# An antibody Fv against a MoaD/ThiS family protein

The target was a MoaD/ThiS family protein from Bacillaceae.

Target sequence: MSVQITFSGSLVNQSTPEVWNVLEEEFESVILLLKKEKPSLYKKIIDSNGNFRSFVGVYLNGTQLEGHFKDIKLRQNDEVLFIGSVAGG

Starting Fv, numbered sequentially along each chain: VH: EVQLVESGGGLVQPGGSLRLSCAASGYPFEYFYLHWVRQAPGKGLEWVGMIQPQNGDTRFNPNFKDRFTISADTSKNTAYLQMNSLRAEDTAVYYCATSFSSPSYLNYWGQGTLVTVSS VL: DIQMTQSPSSLSASVGDRVTITCKSSQSITDSKNGSNYLAWYQQKPGKAPKLLIYWADRLQSGVPSRFSGSGSGTDFTLTISSLQPEDFATYYCQQFRTLPLTFGQGTKVEIK

Backbone model:
């Protein structure tokens, strides 16, 4: 089981994206992994109430995730994109 | 809400040129692939090609023999299909569509613009 | 290039019927390493753009009714509508995405009596 997580270069302050390949079957587990492994990046993405920050776009297989993510299951070949909201749109 | 709006279609004579536009909104334009797909009247779907707007990389269906080019302007969230040396068989509705990766299925589609190549 | 062939080319059915459409590829579109199937299904209503229904052969796109399902592997794939509704009058296309160029089946027109 492999899920690809991409963090855009602007979100991680790099010229190239940061890419993770993970085995997690639940979206919430990816968020917990992010909190553990990259707490500074976690704080850029998740607000104090545990929601996505309004300036961050989160996409699963090309569809924007809105609101709650606790019940979202992840499958083989799923692709998750985290992007920072930038002036270009 | 994702929106893709094609424009620039119309009547053109054989041998002519036409430039189509696809104006995109509601998603992060530069991070998704933008595709052109056409459908001749009463016929099925034919993939024309695609661009990754972030870096300008393009790929084409070889059936078009370099007559078509695809470009994008990320400052305007717009992709273009330049069609040259048009033939009657290029008559079709031209759609733009998106994907997150490549090769891939196509998540969102515009409503299309009609190109008619006729004397 | 991978050619995609659908059958039937058209069909008529009554509301409530189970409808099955098949799609065959000229070569396998199943990943030899992980078994994933590089196939999508689209619905196109008259005068409208195609709409994604199914991806990875059996995964339902968000907002698509659960009466739609997909199955298959290798070269043989199926779209099923479990209980046909009046709004399902449309043409359905399969599409492979294992290799470029992306290629589509010729379409199956579903008419409701």
């Amino acid at each position: 089981m492999s899920v690809q997580i991409t963090f855009s270069g602007s979100l991680v302050n790099q010229s190239t994206p940061e890419v993770w390949n993970v085995l997690e079957e639940e979206f919430e587990s990816v968020i917990l992994l992010l909190k553990k492994e990259k707490p500074s990046l976690y704080k850029k993405i998740i607000d104090s109430n545990g929601n996505f920050r309004s300036f961050v776009g989160v996409y699963l297989n090309g569809t924007q995730l809105e609101g709650h993510f606790k019940d979202i299951k992840l499958r083989q070949n799923d692709e998750v994109l985290f992007i920072g909201s930038v002036a270009g749109g | 809400e994702v929106q893709l709006v094609e424009s620039g279609g119309g009547l053109v004579q054989p041998g002519g040129s036409l430039r189509l536009s696809c104006a995109a909104s509601g998603y992060p334009f530069e991070y998704f692939y933008l595709h052109w797909v056409r459908q001749a009247p009463g016929k099925g779907l034919e993939w024309v090609g695609m661009i990754q707007p972030q870096n300008g990389d393009t790929r084409f269906n070889p059936n078009f023999k370099d007559r078509f080019t695809i470009s994008a302007d990320t400052s305007k969230n717009t992709a273009y299909l330049q069609m040259n040396s048009l033939r009657a068989e290029d008559t079709a509705v031209y759609y733009c569509a998106t994907s997150f990766s490549s090769p891939s299925y196509l998540n969102y589609w515009g409503q299309g613009t009609l190109v008619t190549v006729s004397s | 290039d991978i050619q995609m062939t659908q059958s039937p080319s058209s069909l008529s059915a009554s509301v409530g019927d189970r409808v099955t459409i098949t799609c065959k590829s000229s070569q396998s579109i199943t990943d030899s390493k992980n078994g994933s199937n590089y196939l999508a299904w689209y619905q196109q209503k008259p005068g409208k753009a195609p709409k994604l229904l199914i991806y990875w052969a059996d995964r339902l796109q968000s907002g698509v009714p659960s009466r739609f399902s997909g199955s298959g592997s290798g070269t043989d794939f199926t779209l099923t509508i479990s209980s046909l509704q009046p709004e399902d009058f449309a043409t359905y296309y399969c599409q492979q995405f294992r290799t470029l160029p992306l290629t589509f089946g010729q379409g199956t027109k579903v008419e409701i009596k």

Binding was never measured; every structure and effect described here came from a structure prediction model.

## CDR-H3 and the VL loops

The first design carried VH Tyr105Leu, at a CDR-H3 tyrosine that only grazed target Asn61. Given this mutation, the model expected greatly diminished binding relative to the starting Fv, which remained the reference. The complex could no longer be placed reliably. So slight a contact did not explain the loss, and the tyrosine may instead have supported the shape of its loop.

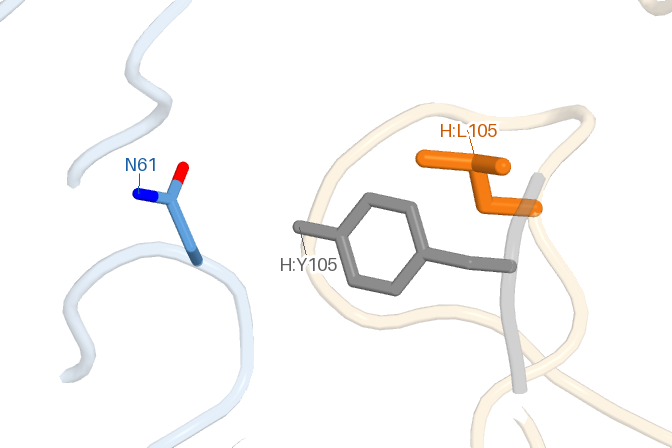
VH Tyr105Leu beside target Asn61, with the old side chain gray, the new one orange and the target blue. Only one of the repeated predictions is pictured each time, with dashes for its possible hydrogen bonds; the text goes by what most predictions agree on, which may be fewer bonds.

VL Arg59Trp replaced a CDR-L2 arginine that formed a salt bridge with target Asp78, hydrogen-bonded to the backbone of target Gln76 and lay against target Arg75 despite their like charges. In summary, the prediction was a major setback. No dependable binding mode emerged. Tryptophan offered a broad surface but no charge, so losing the salt bridge probably outweighed any relief from repulsion.

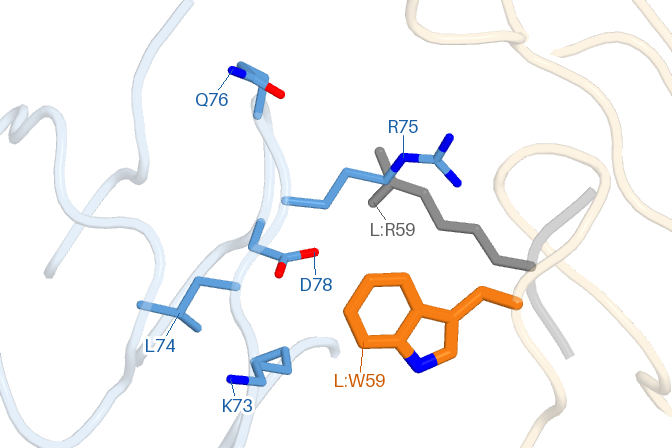
VL Arg59Trp with target Lys73, Leu74, Arg75, Gln76 and Asp78.

VL Trp56Ser removed a CDR-L2 ring that rested against target Asn77. For predicted binding to the target, it was harmful, and the position of the Fv became uncertain. An aromatic face can lie flat against an asparagine amide, and serine was presumably too small to replace that surface.

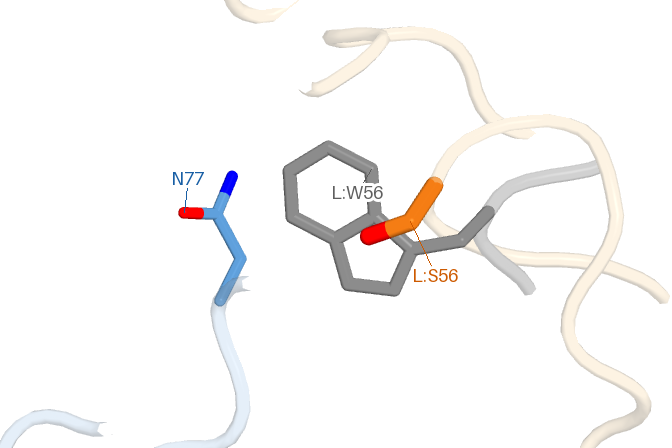
VL Trp56Ser beside target Asn77.

VH Tyr105Ser returned to the tyrosine at the fringe of target Asn61. The model suggested that it might render the Fv less potent at binding than the reference. Again the docking was unresolved. Neither a hydrophobic side chain nor a small hydroxyl had stood in for tyrosine, hinting at a structural role for the ring.

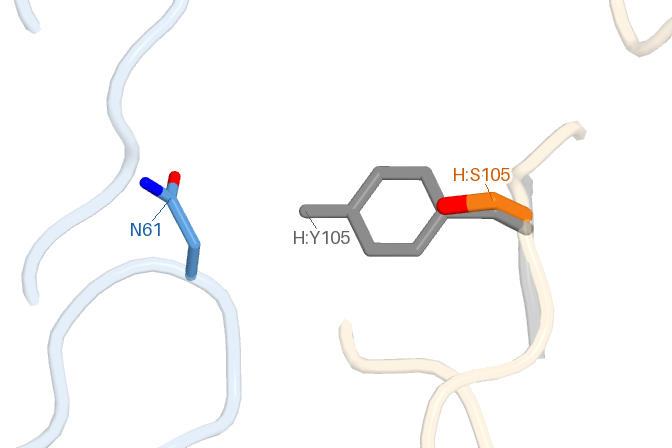
VH Tyr105Ser beside target Asn61.

VL Ser36Asn altered a CDR-L1 serine that hydrogen-bonded to target Asn77. With asparagine there, the model expected diminished binding and settled on no clear arrangement. Asparagine can also form hydrogen bonds, but its longer side chain may have missed the geometry that suited the hydroxyl.

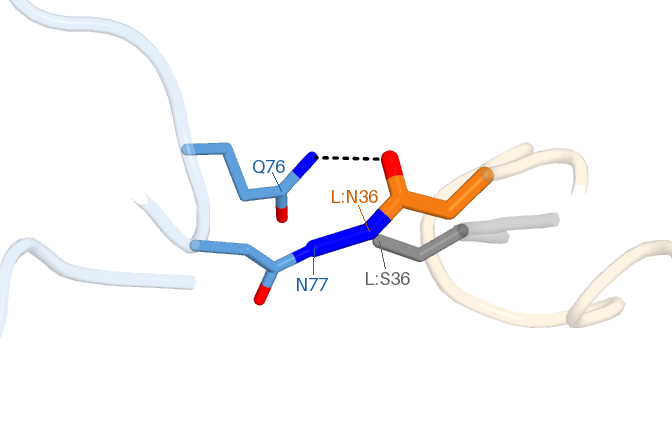
VL Ser36Asn with target Gln76 and Asn77.

VL Arg59Asn put a short, neutral amide in place of the arginine that engaged target Arg75, Gln76 and Asp78. The computed result was a severe setback, with no trustworthy structure for the complex. Together with the tryptophan design, this suggested that neither bulk nor polarity could substitute for a long, positively charged side chain reaching target Asp78.

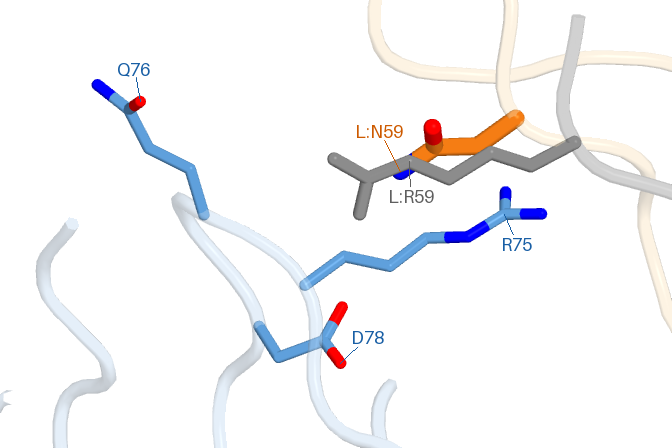
VL Arg59Asn with target Arg75, Gln76 and Asp78.

VH Asn107Leu changed a CDR-H3 residue that hydrogen-bonded to the backbone of target Asn61. For modelled binding, the mutation was beneficial, and this design became the reference. Leucine gave up the hydrogen bond and settled against target Gly62. Glycine leaves its backbone accessible, and covering it with a nonpolar group may have been worth more than a polar bond that had to compete with water.

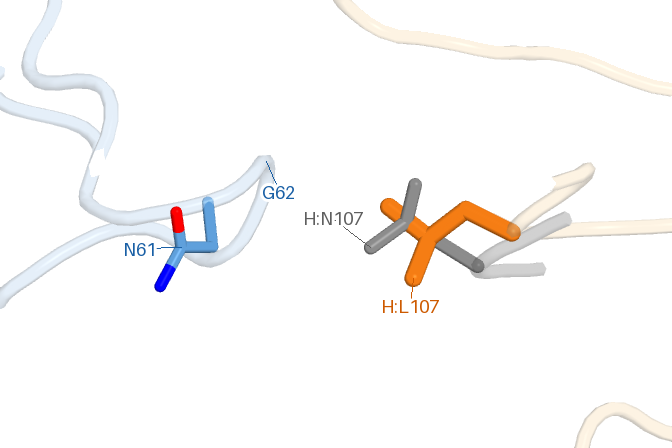
VH Asn107Leu with target Asn61 and Gly62.

VL Trp56Thr again replaced the ring lying on target Asn77. By the model's estimate, it could leave the Fv far less potent at binding than the new reference. No credible docking was found. Like serine, threonine lacked a broad, flat face, which was probably what this contact required.

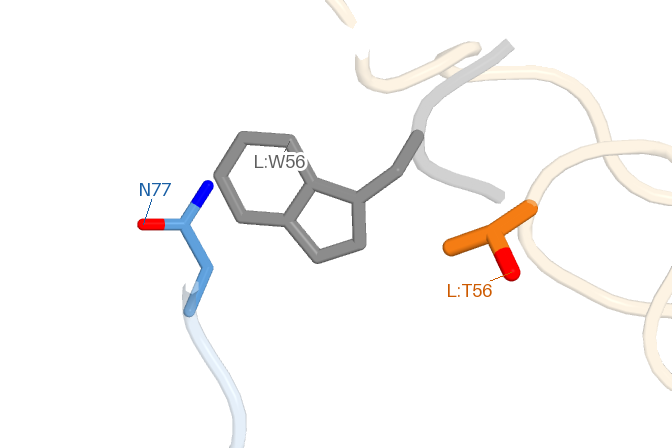
VL Trp56Thr beside target Asn77.

## CDR-H1 and the loop around target Asn77

VH Pro28Asn replaced a CDR-H1 proline nestled against target Tyr59 and Ile83. Given asparagine, the model expected sharply diminished binding and could not locate the Fv with confidence. Proline provided both a compact nonpolar surface for these strand residues and a restraint on its own loop. A flexible, polar residue probably sacrificed one or both.

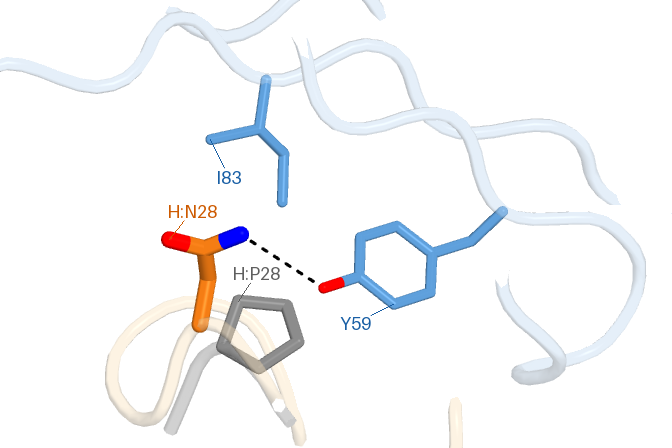
VH Pro28Asn with target Tyr59 and Ile83.

VL Asn34Asp introduced a negative charge at a CDR-L1 residue that leaned on target Gln76. In summary, the predicted change was neutral, and it was not carried forward. Aspartate kept the same contact. The two side chains are nearly identical in shape, which apparently mattered more here than charge.

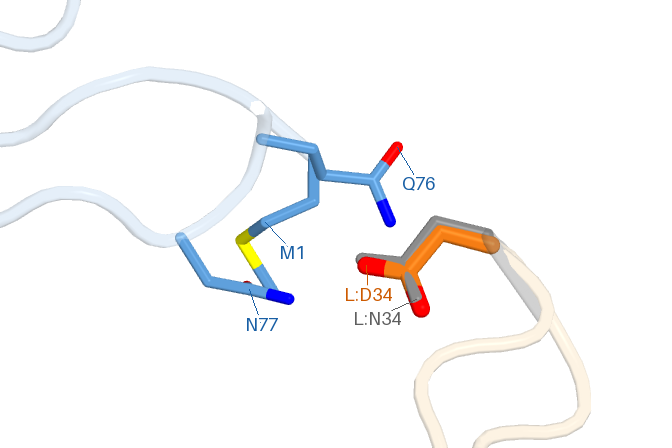
VL Asn34Asp with target Met1, Gln76 and Asn77.

VH Phe32Met exchanged the CDR-H1 ring covering target Gly62 for a flexible chain. For predicted binding, this was harmful. Methionine merely brushed the glycine, and although VH Phe100 gained contact with it, that did not compensate. A rigid, flat ring seemed better suited to the exposed backbone than hydrophobicity alone.

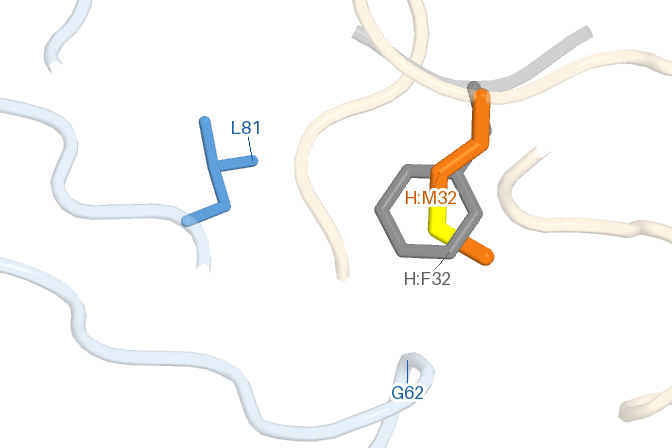
VH Phe32Met with target Gly62 and Leu81.

VL Trp56Tyr put a different aromatic residue where tryptophan met target Asn77. The model indicated that the Fv might be about equally potent at binding, and the reference kept its tryptophan. Tyrosine preserved the contact. Set beside the serine and threonine designs, this implied that the position needed an aromatic face, though not specifically an indole.

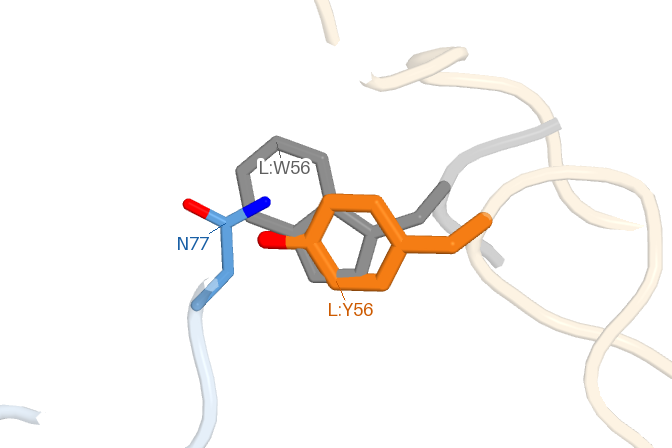
VL Trp56Tyr beside target Asn77.

VH Phe29Gln changed a CDR-H1 residue with no persistent target contact. Given this mutation, the model expected essentially unaltered binding, and it was not retained. Glutamine made no steady contact either, so the position apparently contributed little directly. Phenylalanine here often packs into the VH domain, however, and the result did not establish that folding would be unaffected.

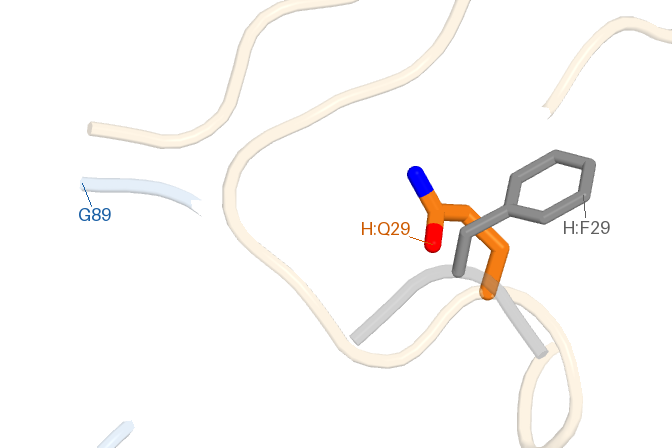
VH Phe29Gln with target Gly89.

## The VH loops at target Pro17 and the strands

VH Gln54Leu altered a CDR-H2 glutamine that only just reached target Pro17. The computed result was an improvement, and the design became the reference, now carrying VH Asn107Leu + Gln54Leu. Leucine packed against the proline, and VH Tyr31 gained contact with it too. The nonpolar proline ring was probably better matched by a hydrocarbon than by an amide, allowing a small hydrophobic cluster to form.

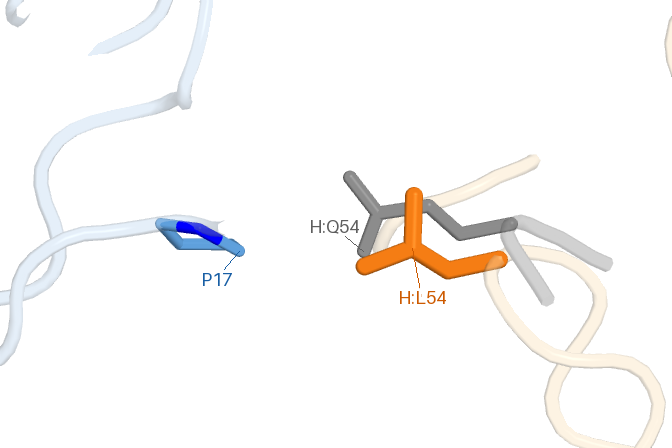
VH Gln54Leu beside target Pro17.

VH Tyr27Trp enlarged a CDR-H1 ring in glancing contact with target Tyr59. For modelled binding, the mutation was detrimental. Tryptophan skimmed target Tyr59 and Gly62 without packing firmly on either, while VL Tyr55 gained a hydrogen bond to target Arg75. These contacts did not account for the decline, though the larger ring may have strained its loop.

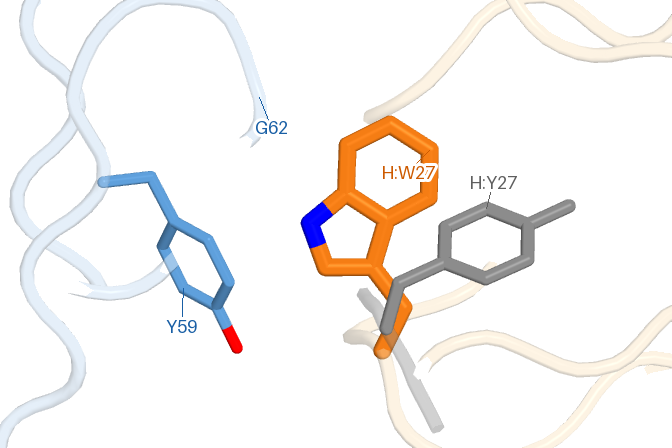
VH Tyr27Trp with target Tyr59 and Gly62.

VH Ser101Thr added a methyl group to a CDR-H3 residue that hydrogen-bonded to target Glu79. The prediction was that it might render the Fv far more potent at binding, and this design became the reference. Threonine kept the hydrogen bond. Neighboring VH Phe100 gained contact with target Tyr59, Asn61 and Gly62, while VH Leu107 lost its contact with that glycine. The branched side chain may have restricted the loop to a conformation that seated the phenylalanine more fully.

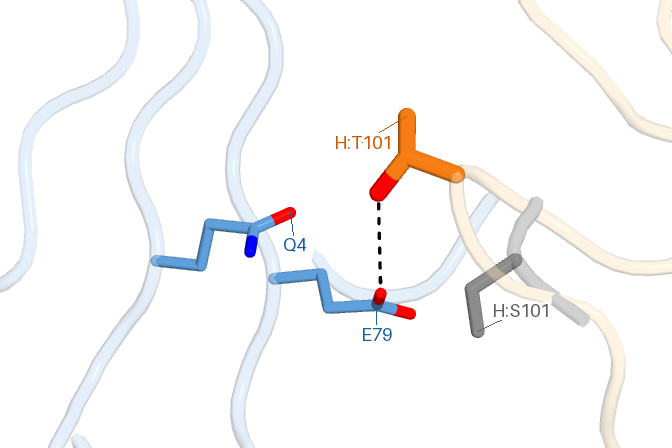
VH Ser101Thr with target Gln4 and Glu79.

VH Tyr31His replaced a CDR-H1 tyrosine that packed against target Ser8, Pro17, Leu81 and Ile83 and hydrogen-bonded to the backbone of target Gly9. Given histidine, the model expected greatly diminished binding. The smaller ring retained only target Leu81 and Ile83, and VH Phe100 lost contact with target Val80. Tyrosine's length and terminal hydroxyl were probably needed to span from the hydrophobic strand surface to the residues beyond it.

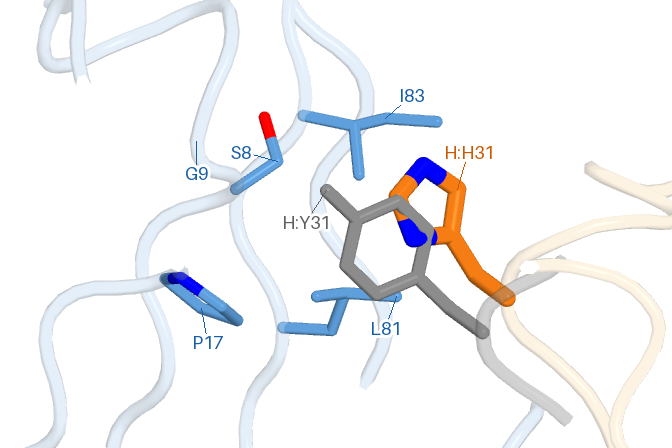
VH Tyr31His with target Ser8, Gly9, Pro17, Leu81 and Ile83.

VH Phe32Lys placed a charged side chain where phenylalanine covered target Gly62. In summary, it was predicted to be a major setback, and the model found no convincing complex. Like methionine, lysine lacked a flat ring. It may also have paid to bury its charge, which would fit the larger loss.

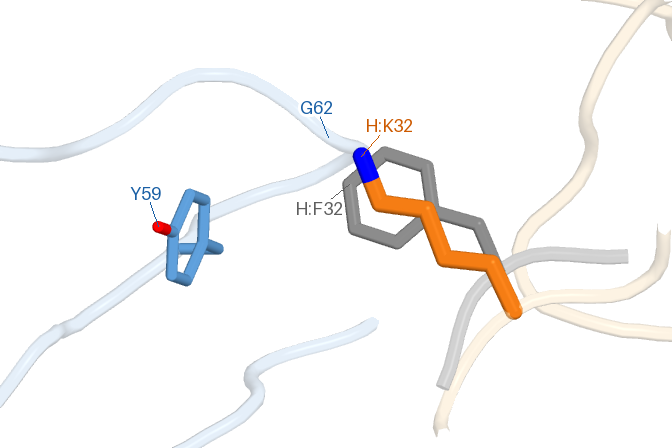
VH Phe32Lys with target Tyr59 and Gly62.

## The interface as a whole

The best design carried VH Gln54Leu + Ser101Thr + Asn107Leu, with VL unchanged. It was predicted to bind far better than the starting Fv, and its interface was modelled with confidence.

Final sequence: VH: EVQLVESGGGLVQPGGSLRLSCAASGYPFEYFYLHWVRQAPGKGLEWVGMIQPLNGDTRFNPNFKDRFTISADTSKNTAYLQMNSLRAEDTAVYYCATSFTSPSYLLYWGQGTLVTVSS VL: DIQMTQSPSSLSASVGDRVTITCKSSQSITDSKNGSNYLAWYQQKPGKAPKLLIYWADRLQSGVPSRFSGSGSGTDFTLTISSLQPEDFATYYCQQFRTLPLTFGQGTKVEIK

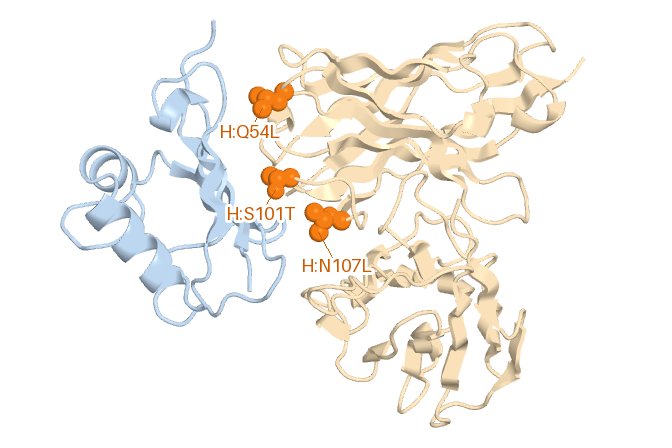
The final complex, with the target pale blue, the Fv pale orange and the side chains that differ from the start as orange spheres.

On the target's strands and the adjoining turn, the predictions favored ring-shaped side chains. VH Pro28 met target Tyr59 and Ile83, VH Phe32 covered target Gly62, and VH Tyr31 stretched from target Leu81 and Ile83 to Ser8, Gly9 and Pro17. VH Phe100, though never varied, lay across target Tyr59, Asn61, Gly62, Glu79, Val80 and Leu81. Leucine was preferred to an amide at VH 54, against target Pro17, and at VH 107, although the latter's direct contact did not persist.

The polar sites favored particular shapes as well as suitable chemistry. Target Glu79 took hydrogen bonds from VH Thr101 and Ser102, with threonine much preferred to serine at VH 101, and VH Tyr108 bonded to the backbone of target Gly62. Target Asn77 was best served by the small hydroxyl of VL Ser36 and an aromatic face, tryptophan or tyrosine, at VL 56. Target Asp78 called for the charge and reach of VL Arg59, whereas target Gln76 accepted either asparagine or aspartate at VL 34.

The predictions argued against trading the contacting rings for small, flexible or charged side chains, neutralizing VL Arg59, lengthening VL Ser36 or enlarging VH Tyr27. They also favored keeping VH Tyr105, even though it scarcely met the target.